# Substitutions in a minibinder against the bacterial ribonuclease P protein

The target is the protein component of bacterial ribonuclease P.

Target sequence: MKKNGLPKNLIAKNQSNISNLFINGHRLISQSFDLLYLPDQPKLTVLFAASKHFKTHVKKNEAKRLLRELFRKNKTSIPRNLSIALIAKKQIKKQKFTRLENEFTEMVFSAFR

Starting minibinder sequence: SDEEALRILLEHLYAENDLLLEEYKKENPGGSEKAEKTVKELKDILKEADKAVDEMDKKKAIEGVKRFLKVLKSN

Backbone model:
Amino acid sequence: MKKNGLPKNLIAKNQSNISNLFINGHRLISQSFDLLYLPDQPKLTVLFAASKHFKTHVKKNEAKRLLRELFRKNKTSIPRNLSIALIAKKQIKKQKFTRLENEFTEMVFSAFR
Amino acid sequence: SDEEALRILLEHLYAENDLLLEEYKKENPGGSEKAEKTVKELKDILKEADKAVDEMDKKKAIEGVKRFLKVLKSN
């Protein structure tokens, strides 16, 4: 929703949190995707994005769908008080899903124990 | 890179601004001069931030994002 049923300050707070993540977040780099995170947040917030390599809405949405599935299956290993973004890279479409899970697990272990 | 992160952020903010305008028009078919002016101002701020990223001026791009958020919060 452009949630005209939501207070404007709530909408602005959400966009401020997302902006802070991209501006100030810690970056972890992997072959198939990058992870941005910002700790000490009031709740878990997740954004899925695609790098500029993906030129069309269809390709961007396919890449985001892979990231959503990856997160869904592995989210129990992530702290709850965190803002996080997953950014799909060119190689994500060339990897088996189990390889993506290994990349995710290694990043989470290195960042969050 | 920092430039890539800022471009992804700006793409997100553009999309949110378009959704804001679309929902407002749906609920107010006659329009509101003030609301349309605010959404245009927000879009112009994002255009300036996008240009700053093109010019490799990260500080100016971040300042643009902060202005966008300030206008959004106050309206």

All structures and changes in binding described here are computed, and none has been checked by experiment.

## Mutant 1: p.His12Tyr

With the starting design as the baseline, p.His12Tyr in binder helix 1 sends computed binding sharply down. His12 hydrogen-bonds to target Gln15 and rests against target Ile18. Tyrosine keeps the packing but loses the hydrogen bond, the binder shifts, and its Leu72 comes away from target Gln15. Tyrosine's hydroxyl lies farther out than histidine's ring nitrogens, so it probably cannot serve the same partner. The baseline is unchanged.

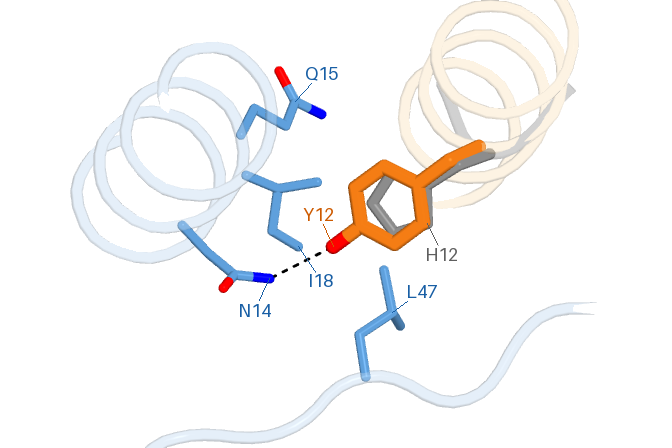
The p.His12Tyr site, with the old side chain in gray, the new one in orange and target Asn14, Gln15, Ile18 and Leu47 in blue. Here and below, any dashes link polar atoms that lie close in one sampled model; the text goes by what most predictions agree on, which may be fewer bonds.

## Mutant 2: p.Lys73Ala

Computed binding goes up with p.Lys73Ala in helix 3. The lysine lies against target Ala12, whereas alanine only grazes target Lys8 and Ala12. Since no packing is gained, the benefit may come from removing a long, positively charged side chain near the target's own lysines. This mutant becomes the baseline.

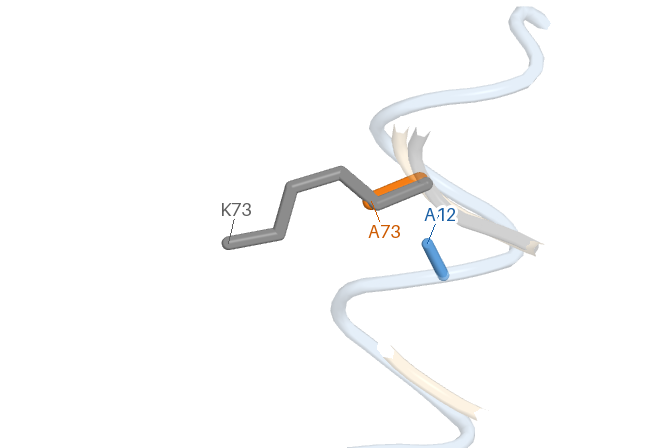
The p.Lys73Ala substitution beside target Ala12.

## Mutant 3: p.Asn28His

The loop substitution p.Asn28His leaves computed binding about level. Neither asparagine nor histidine makes lasting contact with the target, which is consistent with so little effect. The baseline keeps Asn28.

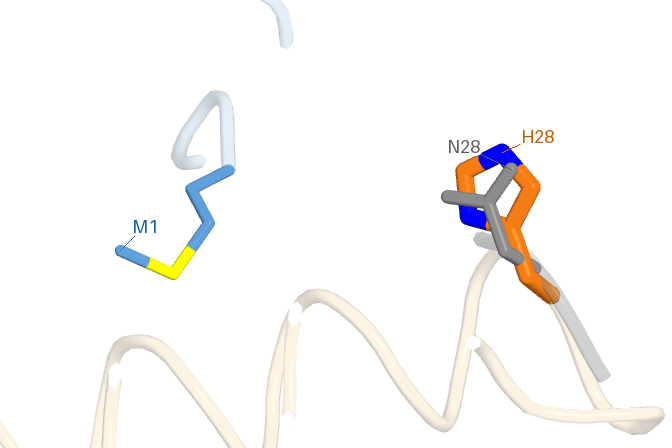
The p.Asn28His site, shown with target Met1.

## Mutant 4: p.Leu13Phe + p.Glu23Tyr + p.Leu72Ile

When p.Leu13Phe + p.Glu23Tyr + p.Leu72Ile are made together, computed binding goes far down. In helix 1, glancing contacts give way to packing, Phe13 against target Gln15 and Tyr23 against target Leu6 and Pro7. In helix 3, Ile72 retains leucine's contact with target Ala12 but not with Gln15, and binder His12 also loses its hydrogen bond to that glutamine. Disruption around target Gln15 may outweigh the new packing, though no single substitution can be blamed. All three are dropped.

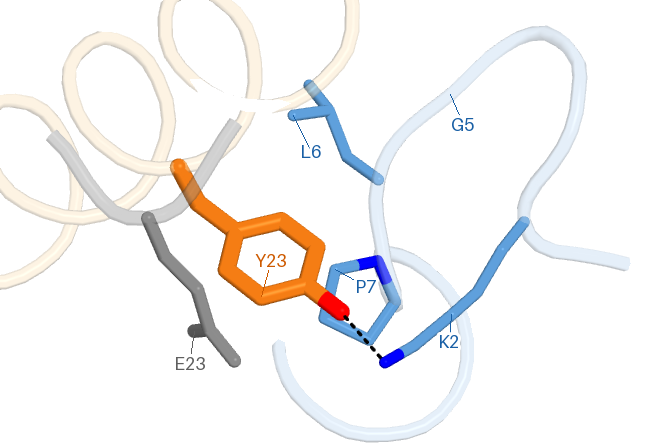
The p.Glu23Tyr substitution with target Lys2, Gly5, Leu6 and Pro7.

## Mutant 5: p.Glu4Arg

Reversing a charge in helix 1 with p.Glu4Arg drives computed binding steeply down. Glu4, paired with target Arg27 in the starting model, only brushes target Ser51 in the current baseline. Arginine forms a salt bridge with target Asp34 but also approaches the positive target residues Arg27 and Lys89, and that repulsion plausibly dominates. Elsewhere, binder Leu20 and Leu72 gain packing, while binder Asn75 loses its backbone hydrogen bond to target Lys8. The substitution is not kept.

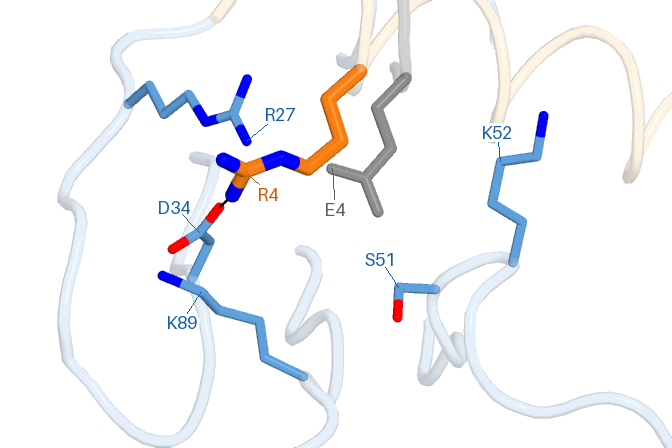
The p.Glu4Arg site among target Arg27, Asp34, Ser51, Lys52 and Lys89.

## Mutant 6: p.Leu9Met

With p.Leu9Met in helix 1, computed binding goes down by a wide margin. Leu9 nestles among target Ile18, Ser19, Phe22 and Ile23, a largely hydrophobic patch. Methionine misses Ile18, and despite some new packing elsewhere, binder His12 loses its hydrogen bond to target Gln15 and binder Leu72 its packing there. Branched leucine seems to seat the helix in a way that flexible, unbranched methionine does not. Leu9 stays.

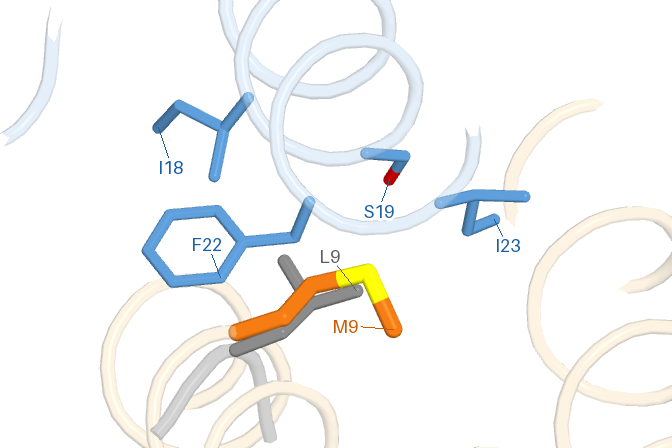
The p.Leu9Met substitution facing target Ile18, Ser19, Phe22 and Ile23.

## Mutant 7: p.Tyr24Phe

Removing a hydroxyl with p.Tyr24Phe hardly moves computed binding. Tyr24, late in helix 1, leans on target Met1, and phenylalanine makes only faint contact there. Packing against the very end of the target chain appears to count for little. The baseline retains tyrosine.

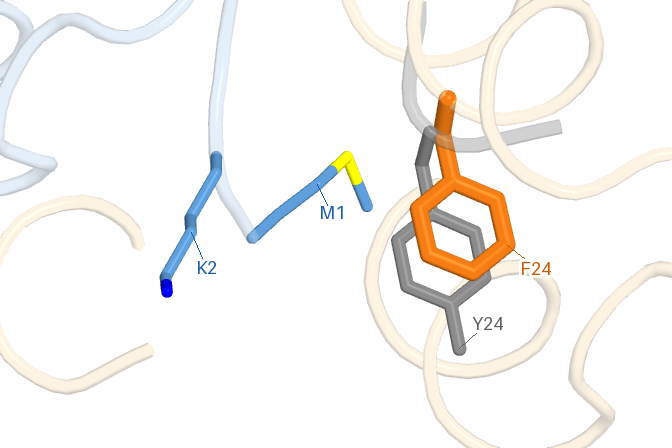
The p.Tyr24Phe site with target Met1 and Lys2.

## Mutant 8: p.Leu9Lys + p.Glu11His + p.Glu16Asp

The helix 1 combination p.Leu9Lys + p.Glu11His + p.Glu16Asp takes computed binding far down. The mutant cannot be placed reliably on the target, so only the old contacts offer clues. Leu9 occupies the hydrophobic patch, Glu11 forms a salt bridge with target Lys60, and Glu16 lies against target Gln15. Burying a charge, removing an ion pair and shortening a side chain could each be costly, but their effects cannot be separated. None is carried forward.

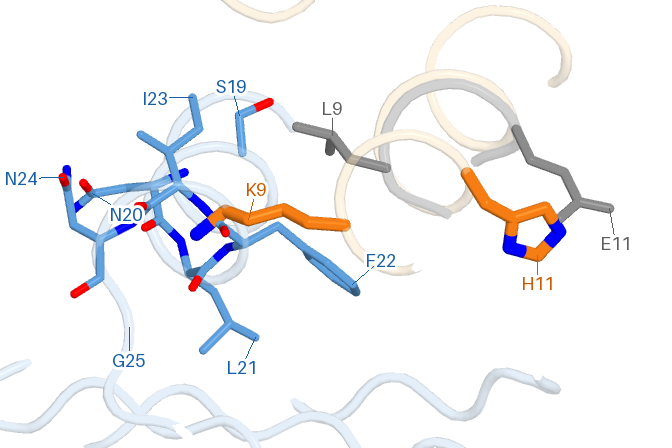
The p.Leu9Lys + p.Glu11His substitutions overlaid on the baseline's pose, with target residues including Ser19, Phe22 and Ile23.

## Mutant 9: p.Ile8Leu

Computed binding holds roughly steady with p.Ile8Leu in helix 1. Both isomers press against target Phe22 and Ile87. Leucine also reaches target Ala49, and binder Ala5 settles against target Phe22, without any net benefit. The site seems to accept either hydrophobic shape, and the baseline keeps Ile8.

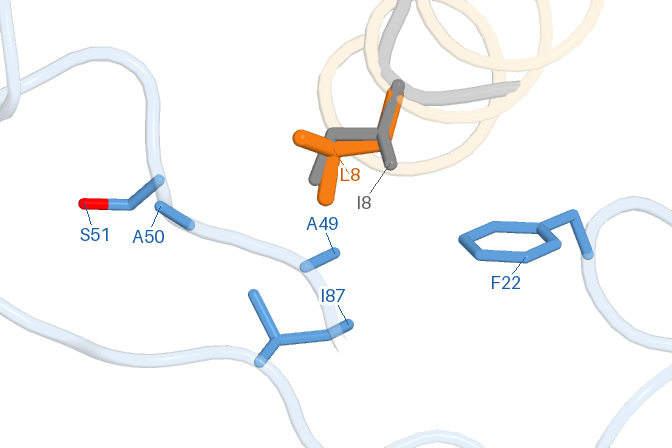
The p.Ile8Leu site with target Phe22, Ala49, Ala50, Ser51 and Ile87.

## Mutant 10: p.Leu69Phe

In helix 3, p.Leu69Phe brings computed binding sharply down. Leu69 fits against target Gln15 and Ser16, but the mutant yields no trustworthy bound arrangement. A rigid aromatic ring may be too bulky so close to the target helix. Leu69 remains.

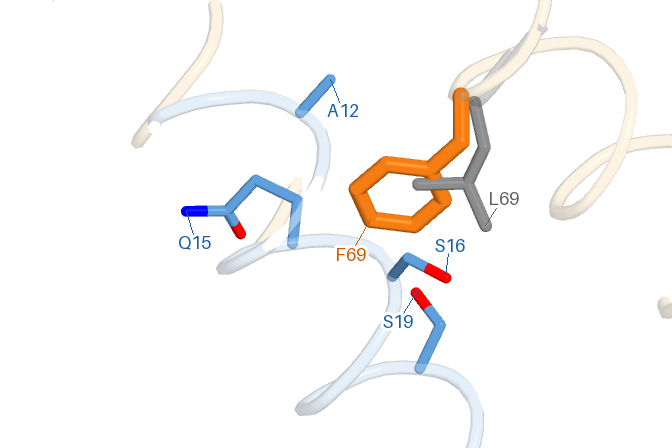
The p.Leu69Phe mutant superimposed on the baseline's pose, beside target Ala12, Gln15, Ser16 and Ser19.

## Mutant 11: p.Ile8Thr

After p.Ile8Thr, computed binding goes down heavily. Isoleucine spans target Phe22 and Ile87, while threonine reaches only Phe22. Threonine shares isoleucine's branching but is shorter and polar. Given that leucine is tolerated, hydrophobic bulk probably matters more here than the branching pattern. The baseline stands.

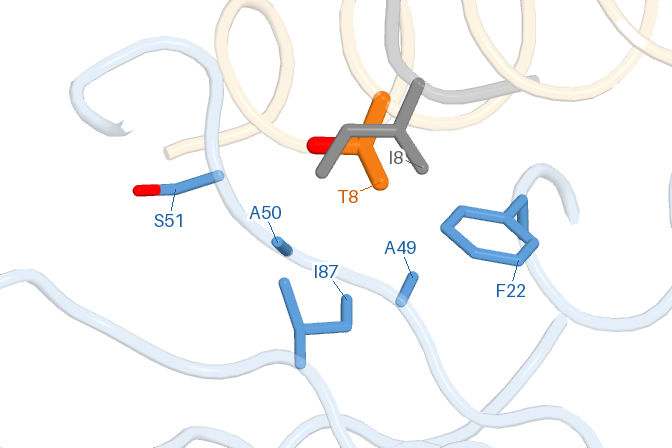
The p.Ile8Thr substitution near target Phe22, Ala49, Ser51 and Ile87.

## Mutant 12: p.Ala73Phe

Computed binding goes down when p.Ala73Phe enlarges this helix 3 position. Alanine scarcely meets the target, whereas phenylalanine lies across target Ala12, Lys13 and Ser16. The added contacts do not explain the loss, but alanine now outperforms both lysine and phenylalanine, suggesting a preference for a small side chain. Ala73 is retained.

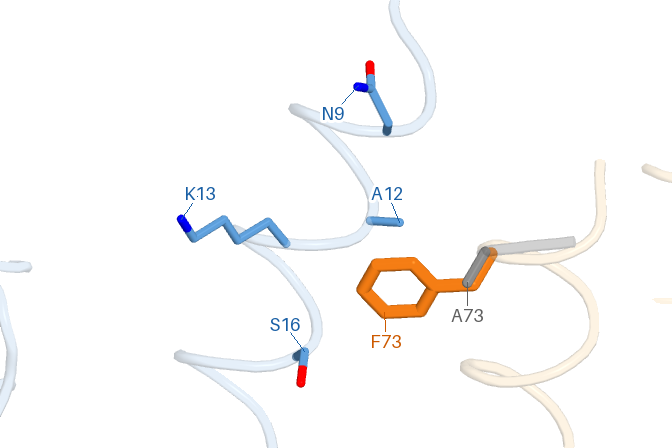
The p.Ala73Phe site with target Asn9, Ala12, Lys13 and Ser16.

## Mutant 13: p.Leu20Glu

Introducing an acid into helix 1 with p.Leu20Glu pushes computed binding far down. Leu20 has no persistent target contact in the baseline, and glutamate merely skims target Lys3 and Ile11. These contacts do not account for so large a loss. Leucine might support the binder's own fold, or a charge might sit poorly near the hydrophobic target Ile11. The substitution is discarded.

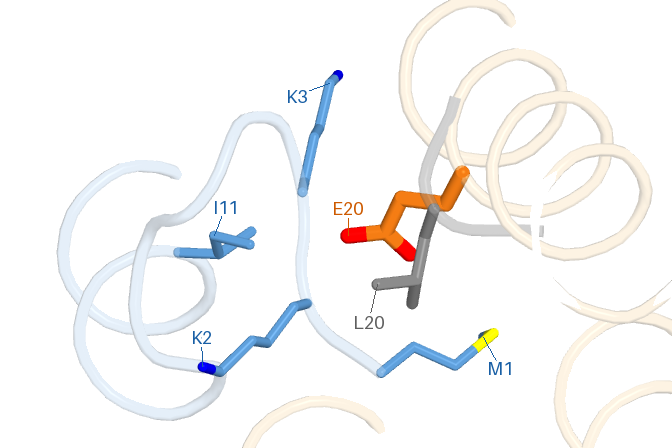
The p.Leu20Glu substitution with target Met1, Lys2, Lys3 and Ile11.

## Mutant 14: p.Ala5Tyr

Early in helix 1, p.Ala5Tyr makes computed binding go up. Alanine only grazes target Phe22. Tyrosine extends to pack against target Arg27, Leu36 and Ile87 and hydrogen-bonds to target Asp34. This surface of the target's strands mixes hydrophobic and charged groups, which likely suits a ring tipped with a hydroxyl. Tyr5 joins Ala73 in the new baseline.

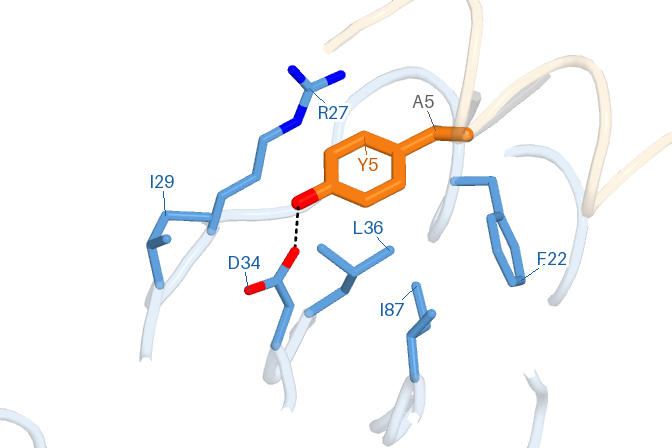
The p.Ala5Tyr site among target Phe22, Arg27, Ile29, Asp34, Leu36 and Ile87.

## Mutant 15: p.His12Tyr

On the baseline carrying Ala73 and Tyr5, p.His12Tyr sends computed binding steeply down. Tyrosine keeps histidine's contact with target Ile18 and adds target Leu47, but forfeits the hydrogen bond to target Gln15. The binder moves, gaining packing through its Leu6, Ile8 and Val65, while its Leu9 leaves target Ser19 and Ile23 and its Glu16 leaves target Gln15. The new contacts apparently fail to replace the old, and His12 stays.

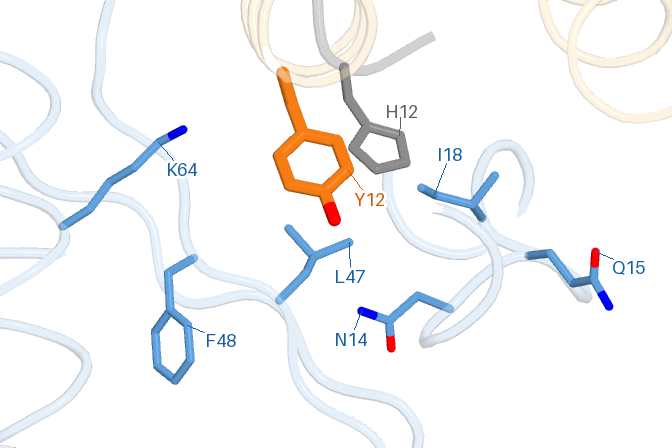
The p.His12Tyr substitution with target Asn14, Gln15, Ile18, Leu47, Phe48 and Lys64.

## Mutant 16: p.Leu13Tyr + p.Glu27Tyr + p.Leu69Tyr

With p.Leu13Tyr + p.Glu27Tyr + p.Leu69Tyr, computed binding goes down greatly. No dependable model of the complex emerges. In the baseline, Leu13 lightly touches target Gln15 and Ser19, Glu27 brushes target Lys2, and Leu69 sits firmly against target Gln15 and Ser16. The result for p.Leu69Phe makes the ring at position 69 a reasonable suspect, although this mutant does not isolate it. The baseline is unchanged.

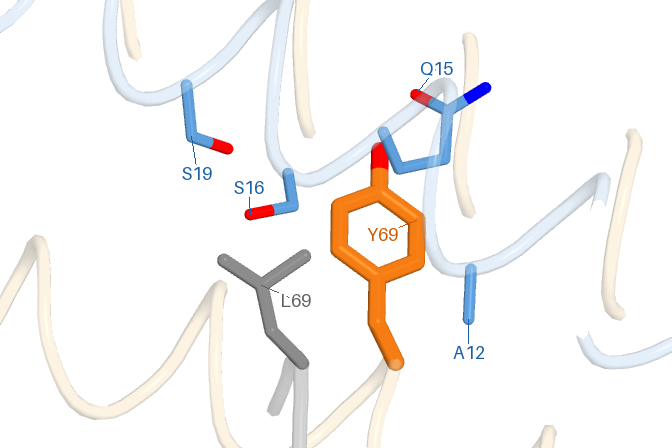
The p.Leu69Tyr substitution laid over the baseline's pose, with target Ala12, Gln15, Ser16 and Ser19.

## Mutant 17: p.Glu4Gln + p.Val39Asn + p.Val65Ile

The set p.Glu4Gln + p.Val39Asn + p.Val65Ile changes one residue in each helix, and computed binding goes up. Gln4 gives up glutamate's faint contacts with target Ser51 and Lys52, and Asn39 loses valine's packing against target Met1. Ile65, like valine, only skirts target Ser19 and Ile23. The contacts offer no clear explanation, and the gain belongs to the set as a whole. All three substitutions enter the baseline.

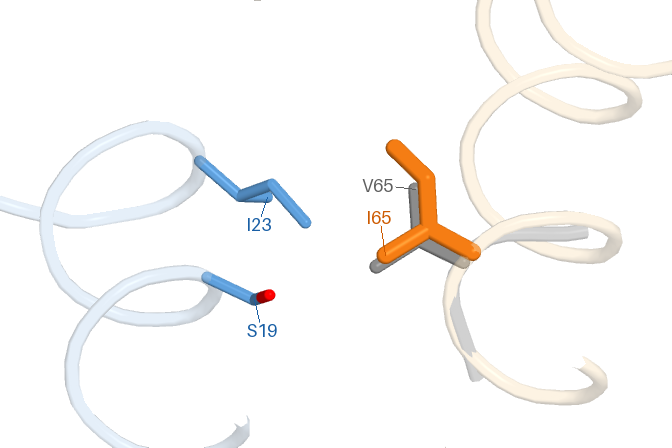
The p.Val65Ile site beside target Ser19 and Ile23.

## Mutant 18: p.His12Tyr + p.Lys26Arg + p.Lys37Ala

Adding p.His12Tyr + p.Lys26Arg + p.Lys37Ala to that baseline moves computed binding down. Binder positions 26 and 37 have no stable target contact before or after. Tyr12 packs against target Ile18 and Leu47 without histidine's hydrogen bond to target Gln15, and binder Leu13 now rests on that glutamine. Position 12 is the likeliest cause, though this combination alone cannot establish it. The set is left behind.

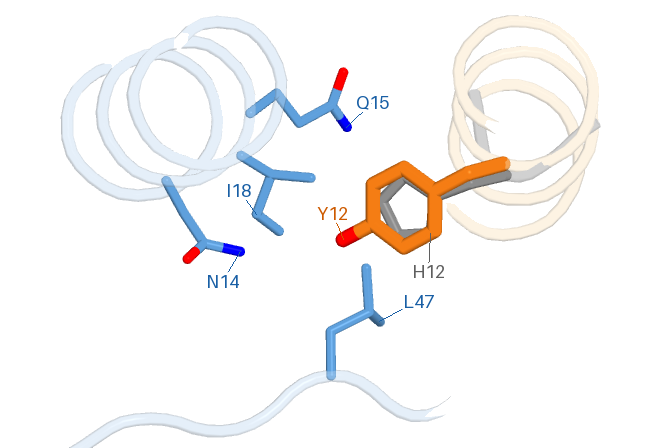
The p.His12Tyr substitution of the combined mutant, with target Asn14, Gln15, Ile18 and Leu47.

## Mutant 19: p.His12Tyr

When p.His12Tyr is made alone on the same baseline, computed binding also goes down. The hydrogen bond to target Gln15 is again traded for packing on target Leu47, and binder Leu13 again meets Gln15. Tyrosine is therefore enough to cause a loss without the two lysine substitutions. The penalty is milder than in mutants 1 and 15, perhaps because the binder stays in place here. His12 is kept.

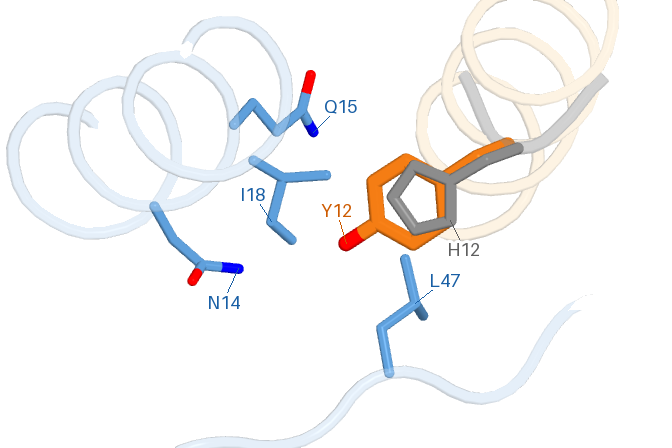
The single p.His12Tyr substitution, with target Asn14, Gln15, Ile18 and Leu47.

## The resulting design

The best design is mutant 17, which carries p.Glu4Gln + p.Ala5Tyr + p.Val39Asn + p.Val65Ile + p.Lys73Ala. Relative to the start, its computed binding goes up by a large margin, and its interface is predicted with confidence.

Final sequence: SDEQYLRILLEHLYAENDLLLEEYKKENPGGSEKAEKTNKELKDILKEADKAVDEMDKKKAIEGIKRFLKVLASN

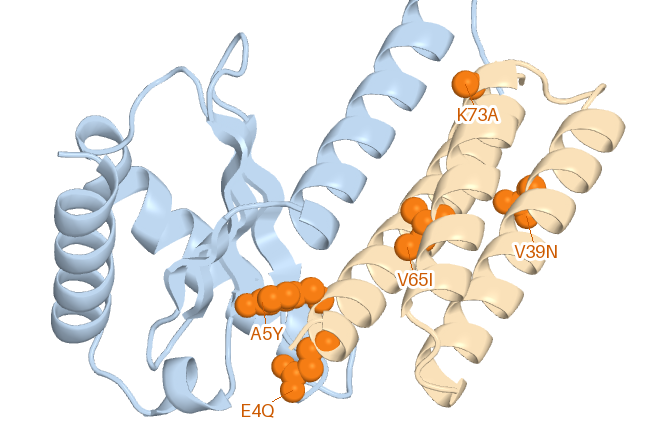
The whole final complex, with the target in pale blue, the binder in pale orange and side chains that differ from the start as orange spheres.

## What the predictions favor against this target

The predictions favor a hydrophobic center on binder helix 1. Leu9 covers target Ile18, Ser19, Phe22 and Ile23, and even methionine is a poor replacement. Position 8 suits isoleucine or leucine against target Phe22 and Ile87. Beside them, Tyr5 extends the interface across the target's strands and hydrogen-bonds to target Asp34.

Target Gln15 is the other focus. Binder His12 hydrogen-bonds to it, while binder Glu16, Leu69 and Leu72 pack around it, and every mutant seen to lose that hydrogen bond has lower computed binding. Farther out in the final model, binder Leu20 meets target Ile11 and binder Ile62 meets target Ile23. Acidic binder residues complement the target's positive charges, with Asp2 pairing with target Arg27 and Glu11 with target Lys52 and Lys60.

On the binder, the predictions argue against arginine at position 4, a small polar residue at 8, tyrosine at 12, glutamate at 20 and an aromatic ring at 69. At position 73 they prefer alanine to the larger side chains tried, even though those touch more of the target.